# Editing a minibinder against a Nocardia ESAT-6-like protein

The target was an ESAT-6-like protein from Nocardia.

Target sequence: MSDHMLYDEATMTELFNNLNENYAKLQQEGENLETAAAKLSQAWEGNAALAGFTTVKSKWDNEFGDTLVILNKVAAAVENALQRALGTDQKIGDGFSF

Starting binder sequence: SVRARAEELAREYLGISEESSRRARRVERALERFARGEGGAPELASLGQRYAEAFVEASERFFDRLAAIPPDERAEVMRELLRLLEEGRR

Modelled complex:
Amino acid sequence: MSDHMLYDEATMTELFNNLNENYAKLQQEGENLETAAAKLSQAWEGNAALAGFTTVKSKWDNEFGDTLVILNKVAAAVENALQRALGTDQKIGDGFSF
Amino acid sequence: SVRARAEELAREYLGISEESSRRARRVERALERFARGEGGAPELASLGQRYAEAFVEASERFFDRLAAIPPDERAEVMRELLRLLEEGRR
């Protein structure tokens, strides 16, 4: 008999789906910030501030990429746990039932 | 003042970077515990979600503040901000 809810297929699938949704939301927010940055660049055209803004934006792009890497690592770990739970559940159901 | 605004912006940016590093280390430790069977997937997912949400919220706030720099101060604030960020990396 299963003794922990962490391997419940529905719960693990929901966790994995939520992480994928968060990844997609993070990518959308990055695109929204790119759009806002483009508007700032247009308003700041011909101003020394534009060069500074571009440099700061580049630094932010690096941090954003690092954030995506970390979230991908979490998603991969949860996916691996889901696959193990499915294999364990199937093996127990198939191999032990009879 | 220009200097005060640039200093506040630099603290905010560097704070985002420091907090991101702290959260990344927490997630990496949670990943290692999870690999050893010592942690649960819900805890790991929660840490990753909070990490992503915190970064997005802080980033939106920071860019809003950049956009709010008065037009006549933009060039000087951004120049000073870059200088402070380069000092903070040292």

All structures and outcomes here were computed, and none rests on a binding measurement.

## Trial 1: F55N + A75I

F55N + A75I was predicted to weaken binding relative to the starting design, the first baseline. Binder F55, in helix 2, had packed against target W60, E63, F64 and T67, and binder A75 against target A48 and A49. The variant could not be placed reliably, perhaps because asparagine covered the aromatic patch poorly.

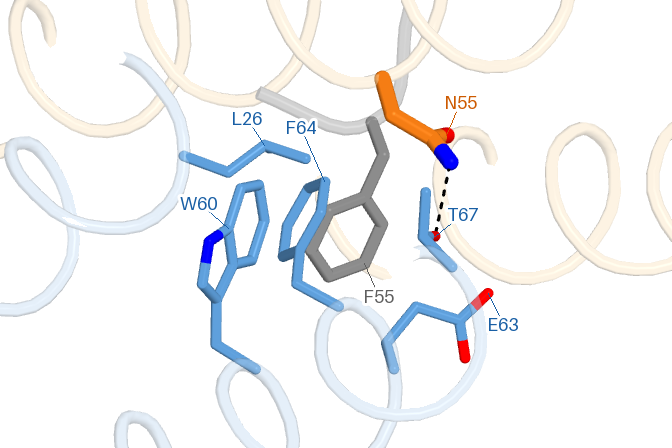
F55N beside target W60, E63, F64 and T67, with the old side chain gray, the new one orange and target residues blue. In every panel, a dashed line is a polar contact in that particular model; the description keeps to bonds found in a majority of the models.

## Trial 2: L66Y + L82Q

L66Y + L82Q was predicted to be harmful. Binder L66 had rested on target F53, and binder L82 on target T55. Both edits added polar groups, but with the resulting pose uncertain, neither could be singled out.

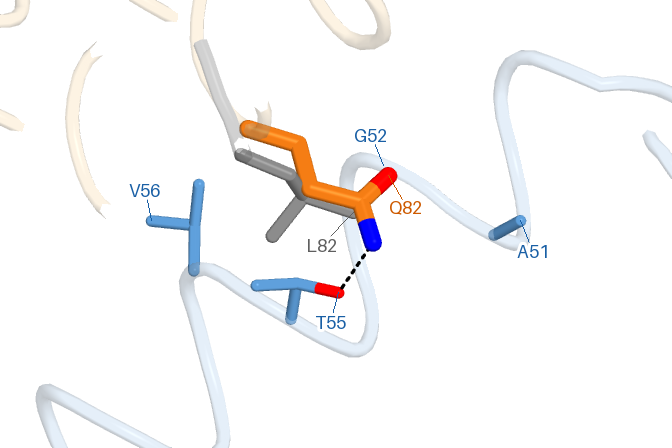
L82Q near target G52, T55 and V56.

## Trial 3: L31K + A52P

With L31K + A52P, binding was predicted to weaken, and no dependable pose emerged. Binder L31 had lain against target K73, which a lysine might repel. Binder A52 had touched target L71 from within helix 2, where proline could disrupt backbone hydrogen bonding.

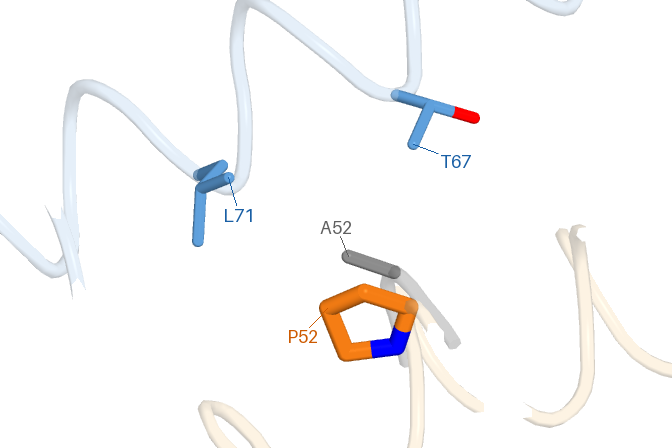
A52P, overlaid on the earlier design's pose, near target T67 and L71.

## Trial 4: A24Y + E60A

A24Y + E60A was predicted to be harmless but no improvement. In binder helix 1, A24 had only grazed target I70, whereas tyrosine packed against both D66 and I70. Alanine at binder position 60 removed a negative charge near target E29. Despite these apparent gains, the baseline stood.

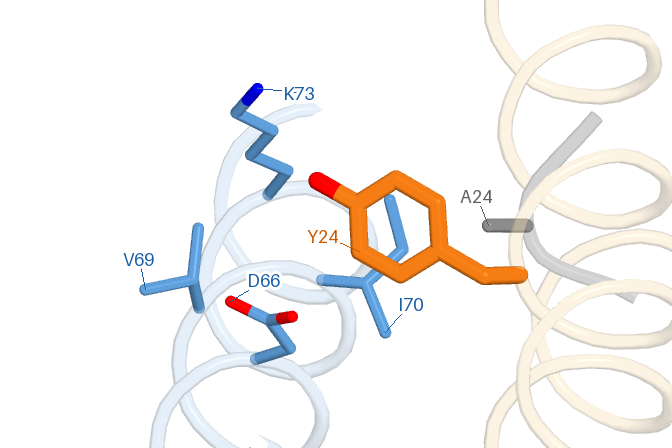
A24Y beside target D66 and I70.

## Trial 5: L31Y + F55D

The pair L31Y + F55D was predicted to weaken binding, and its placement was unreliable. Tyrosine added bulk where binder L31 had met target K73. Aspartate replaced the ring that had covered target W60 and F64, and may also have been repelled by target E63.

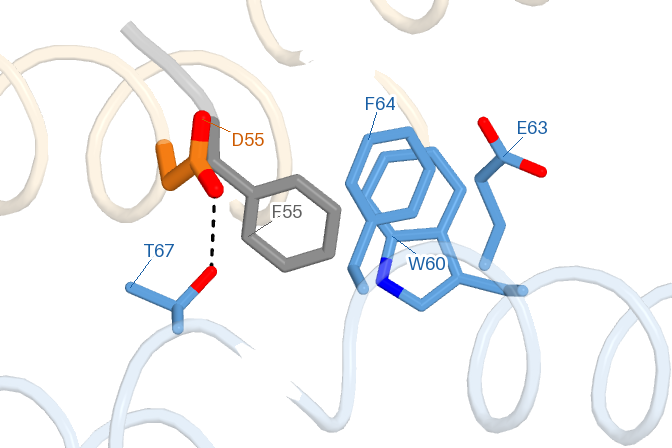
F55D near target W60, E63, F64 and T67.

## Trial 6: P42E + E60R

P42E + E60R was predicted to strengthen binding greatly and became the baseline. Both edits lay in binder helix 2. E42 packed on target L15, as proline had. R60 replaced a like-charge encounter with a salt bridge to target E29 and also leaned on target L33.

Since removing the charge in trial 4 had brought no net gain, attraction or added packing may have mattered, although P42E could share the credit.

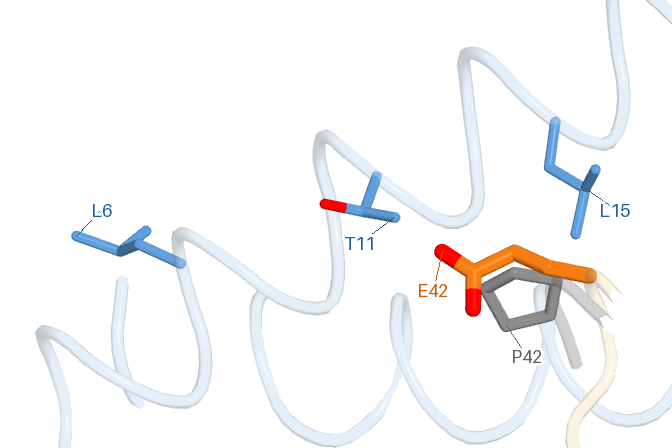
P42E near target L6, T11 and L15.

## Trial 7: S59A + R74L

S59A + R74L was predicted to be very harmful. Binder A59 still touched target W60 but lacked serine's hydrogen bond to it, a plausible cost. In binder helix 3, L74 kept arginine's contact with target W44 and also reached A49. Elsewhere, binder Y51 lost a hydrogen bond to target T67.

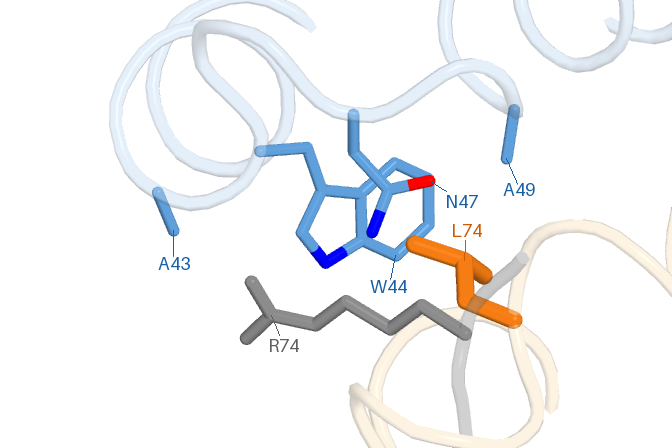
R74L beside target W44 and A49.

## Trial 8: E28D + R74K

Although both charges were conserved, E28D + R74K was predicted to weaken binding. Binder D28 retained the salt bridge to target K73, and binder K74 still met target W44. The hydrogen bond from binder Y51 to target T67 disappeared again, but the edited residues' own contacts did not explain the decline.

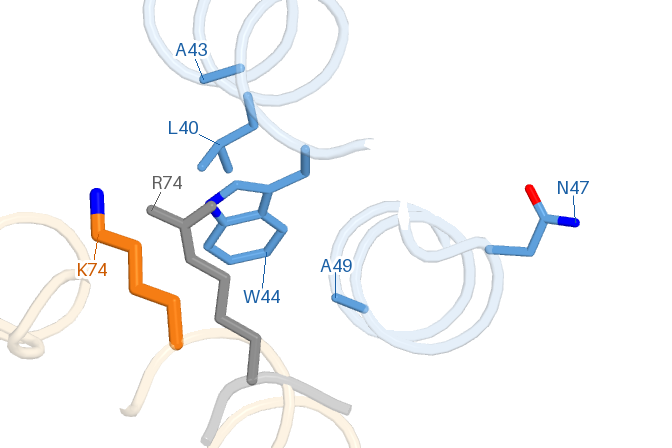
R74K beside target W44.

## Trial 9: A45V + R74A

A45V + R74A was predicted to be helpful and was carried forward. In binder helix 2, V45 kept alanine's contact with target L15 but not with L19. Binder A74 still touched target W44, while binder I69 now packed on that tryptophan and the backbone of binder P71 hydrogen-bonded to target N47.

A short side chain at position 74 may have let this region settle closer, though the two edits were not separated. The bridge from binder R60 to target E29 was no longer evident in this baseline.

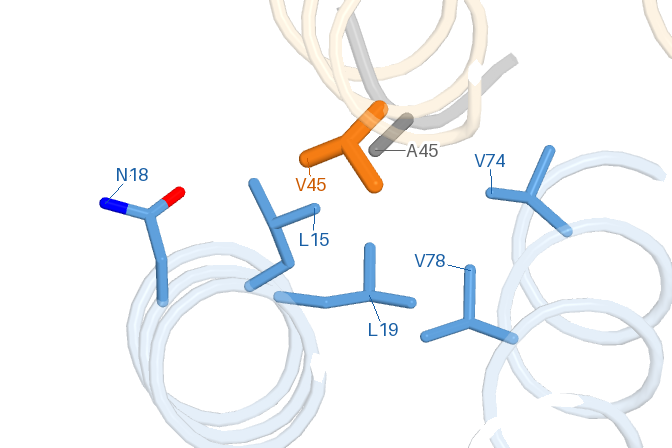
A45V near target L15 and L19.

## Trial 10: A52M + V56A

Binding was predicted to weaken with A52M + V56A. Binder A52 now sat against target L26, and methionine extended to N22 and L71 as well. Binder A56 touched target E29, as valine had. Binder Y13 lost its hydrogen bond to the backbone of target W60, so the larger residue may have shifted the fit.

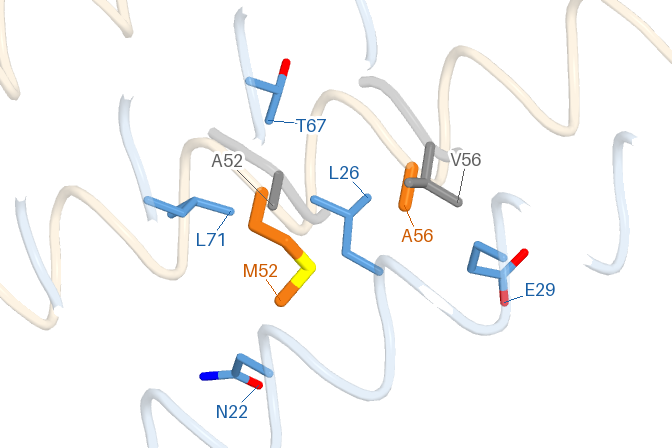
A52M + V56A near target N22, L26, E29 and L71.

## Trial 11: L81F + L82F

L81F + L82F was predicted to leave binding about the same and was not retained. Both new rings in binder helix 3 packed on target V56, and F82 kept leucine's contacts with target G52 and T55. Lost hydrogen bonds from binder Y13 and Q49 may have offset the extra packing.

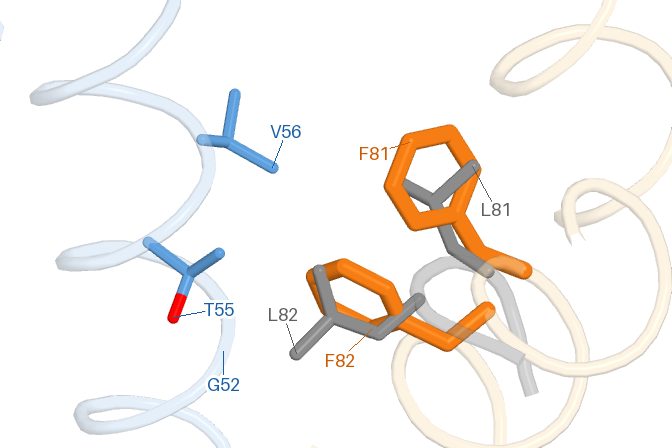
L81F + L82F beside target G52, T55 and V56.

## Trial 12: E28S + S59D

E28S + S59D was predicted to weaken binding sharply. Serine at binder position 28 gave up the salt bridge to target K73. Binder D59 preserved the hydrogen bond to target W60 but brought negative charge close to target E29. Either change could have been costly, even though binder R60 regained its bridge.

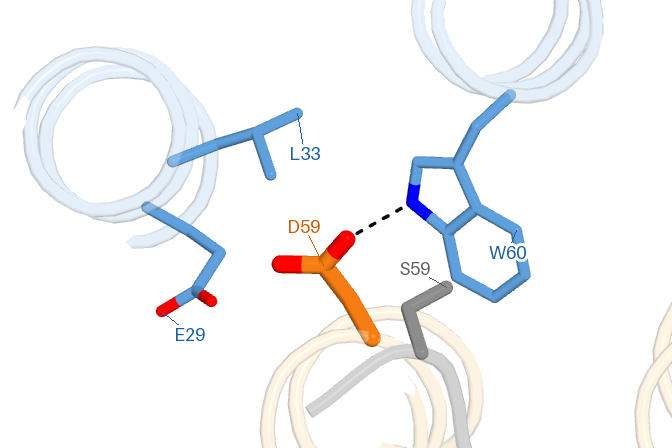
S59D near target E29, L33 and W60.

## Trial 13: A41L + F55K

A41L + F55K was predicted to be harmful. Binder L41 kept the backbone hydrogen bond to target Y7, exchanging contact with M12 for L15 and V78. Binder K55 formed a salt bridge with target E63 but lost the packing on W60. As with asparagine and aspartate, a polar residue seemed a poor substitute for the ring.

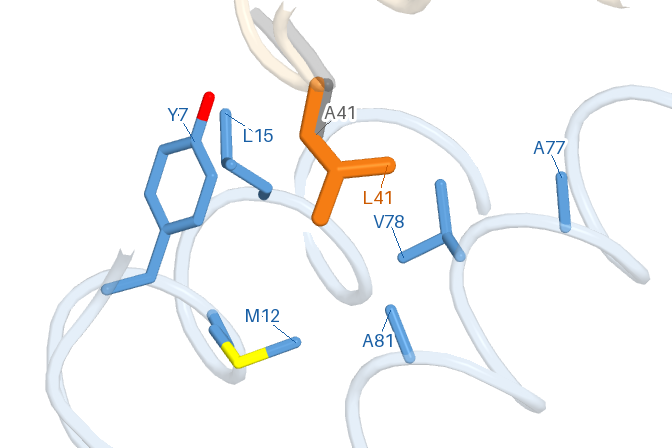
A41L near target Y7, M12, L15 and V78.

## Trial 14: S20H + L82H

Predicted binding hardly changed with S20H + L82H, and neither edit was kept. Binder S20 had only brushed target E63, whereas histidine hydrogen-bonded to its backbone and to target T67. Binder H82 hydrogen-bonded to target T55 but left G52. These new bonds may merely have replaced bonds to water.

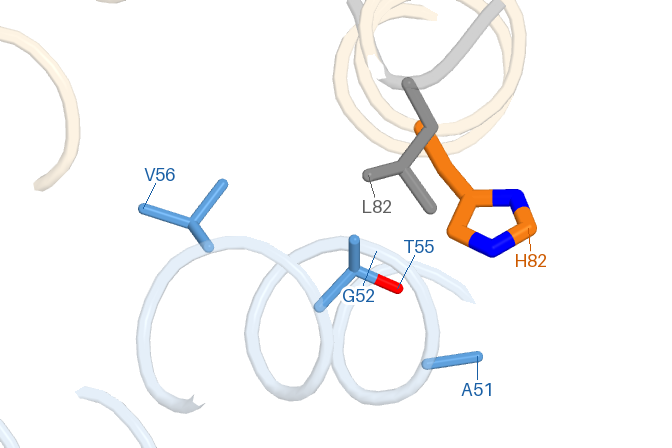
L82H beside target G52 and T55.

## Trial 15: E28W + G48L

E28W + G48L was predicted to be strongly harmful. Binder W28 packed on target I70 and K73 but could not form the salt bridge. Binder L48 pressed on target L71 and V74, where glycine had made little contact. Binder Y13 and Q49 lost their hydrogen bonds, suggesting that the added bulk displaced the helices.

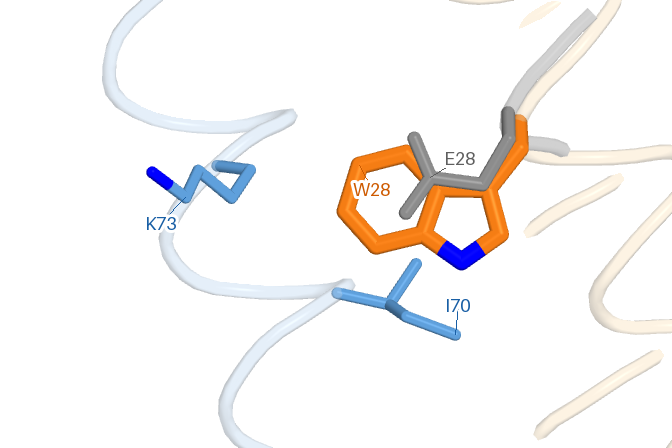
E28W beside target I70 and K73.

## Trial 16: R23L + A24G

R23L + A24G was predicted to be harmless, without displacing the baseline. Neither residue at binder position 23 engaged the target consistently, and G24 only skimmed target I70, like alanine. This part of helix 1 appeared peripheral.

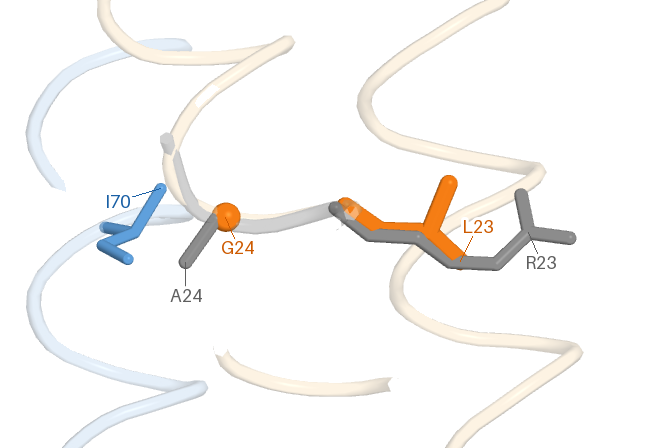
R23L + A24G near target I70.

## Trial 17: S20L + A74P

S20L + A74P was predicted to weaken binding. Binder L20, like serine, scarcely reached target E63. Binder P74 touched target A49 as well as W44, but binder P71 lost its backbone hydrogen bond to target N47. Proline may have altered the start of helix 3.

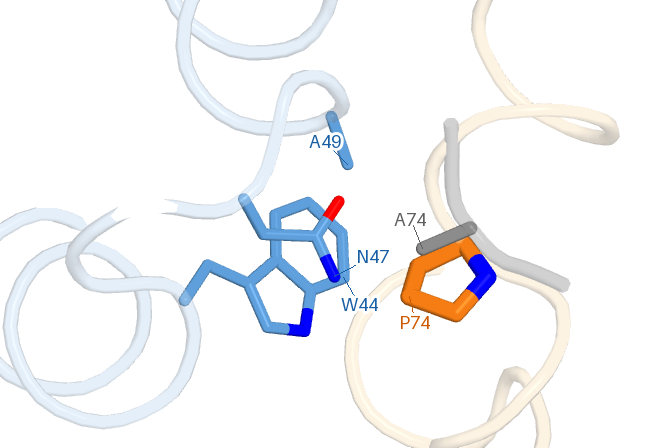
A74P near target W44, N47 and A49.

## Trial 18: E42P + S59V

E42P + S59V was predicted to be harmful. The restored binder P42 touched target Y7 instead of L15. Binder V59 packed on target L33 and W60 but, like alanine, offered no side-chain hydrogen bond. That loss was a plausible cause, though the reversion could also have contributed.

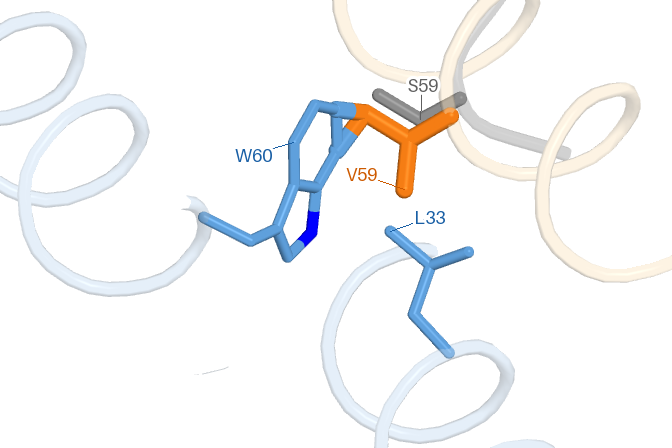
S59V beside target L33 and W60.

## The final design

The best design came from trial 9 and carried P42E + A45V + E60R + R74A. It had a confidently modelled interface and was predicted to bind far more strongly than the start.

Final binder sequence: SVRARAEELAREYLGISEESSRRARRVERALERFARGEGGAEELVSLGQRYAEAFVEASRRFFDRLAAIPPDEAAEVMRELLRLLEEGRR

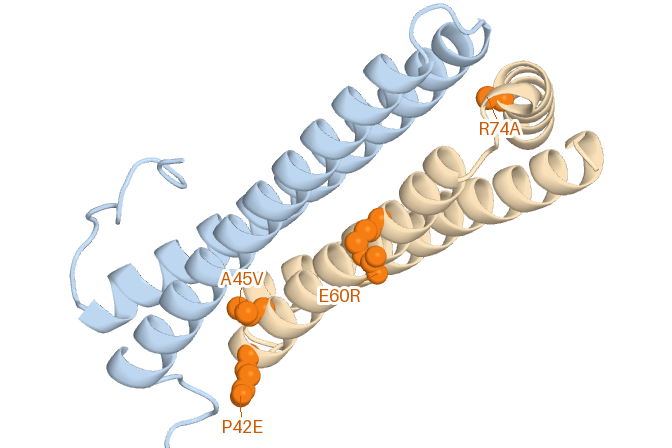
The final complex, with the target pale blue, the binder pale orange and side chains that differ from the start as orange spheres.

## What the target wants from a binder

The predictions favored an aromatic center, with binder F55 and F63 against target W60 and the neighboring F64 and F53. Binder L31, F34, L66 and M78 extended the nonpolar surface. Among polar residues, they favored binder S59 hydrogen-bonded to target W60 and binder E28 paired with target K73. Every variant at positions 28, 55 or 59 fared worse, although each included a second edit.

The favored design also had arginine at binder position 60 near target E29, glutamate at 42 and valine at 45 on target L15, and alanine at 74 beside target W44. These arrived in pairs, so their individual worth remained uncertain. Binder positions 23, 24 and 81 appeared tolerant.

The predictions argued against polar replacements for binder F55, negative charge facing target E29, bulk at binder positions 48 and 52, and proline at 52 or 74. Extra contacts alone were a poor guide, especially when existing hydrogen bonds or salt bridges were lost.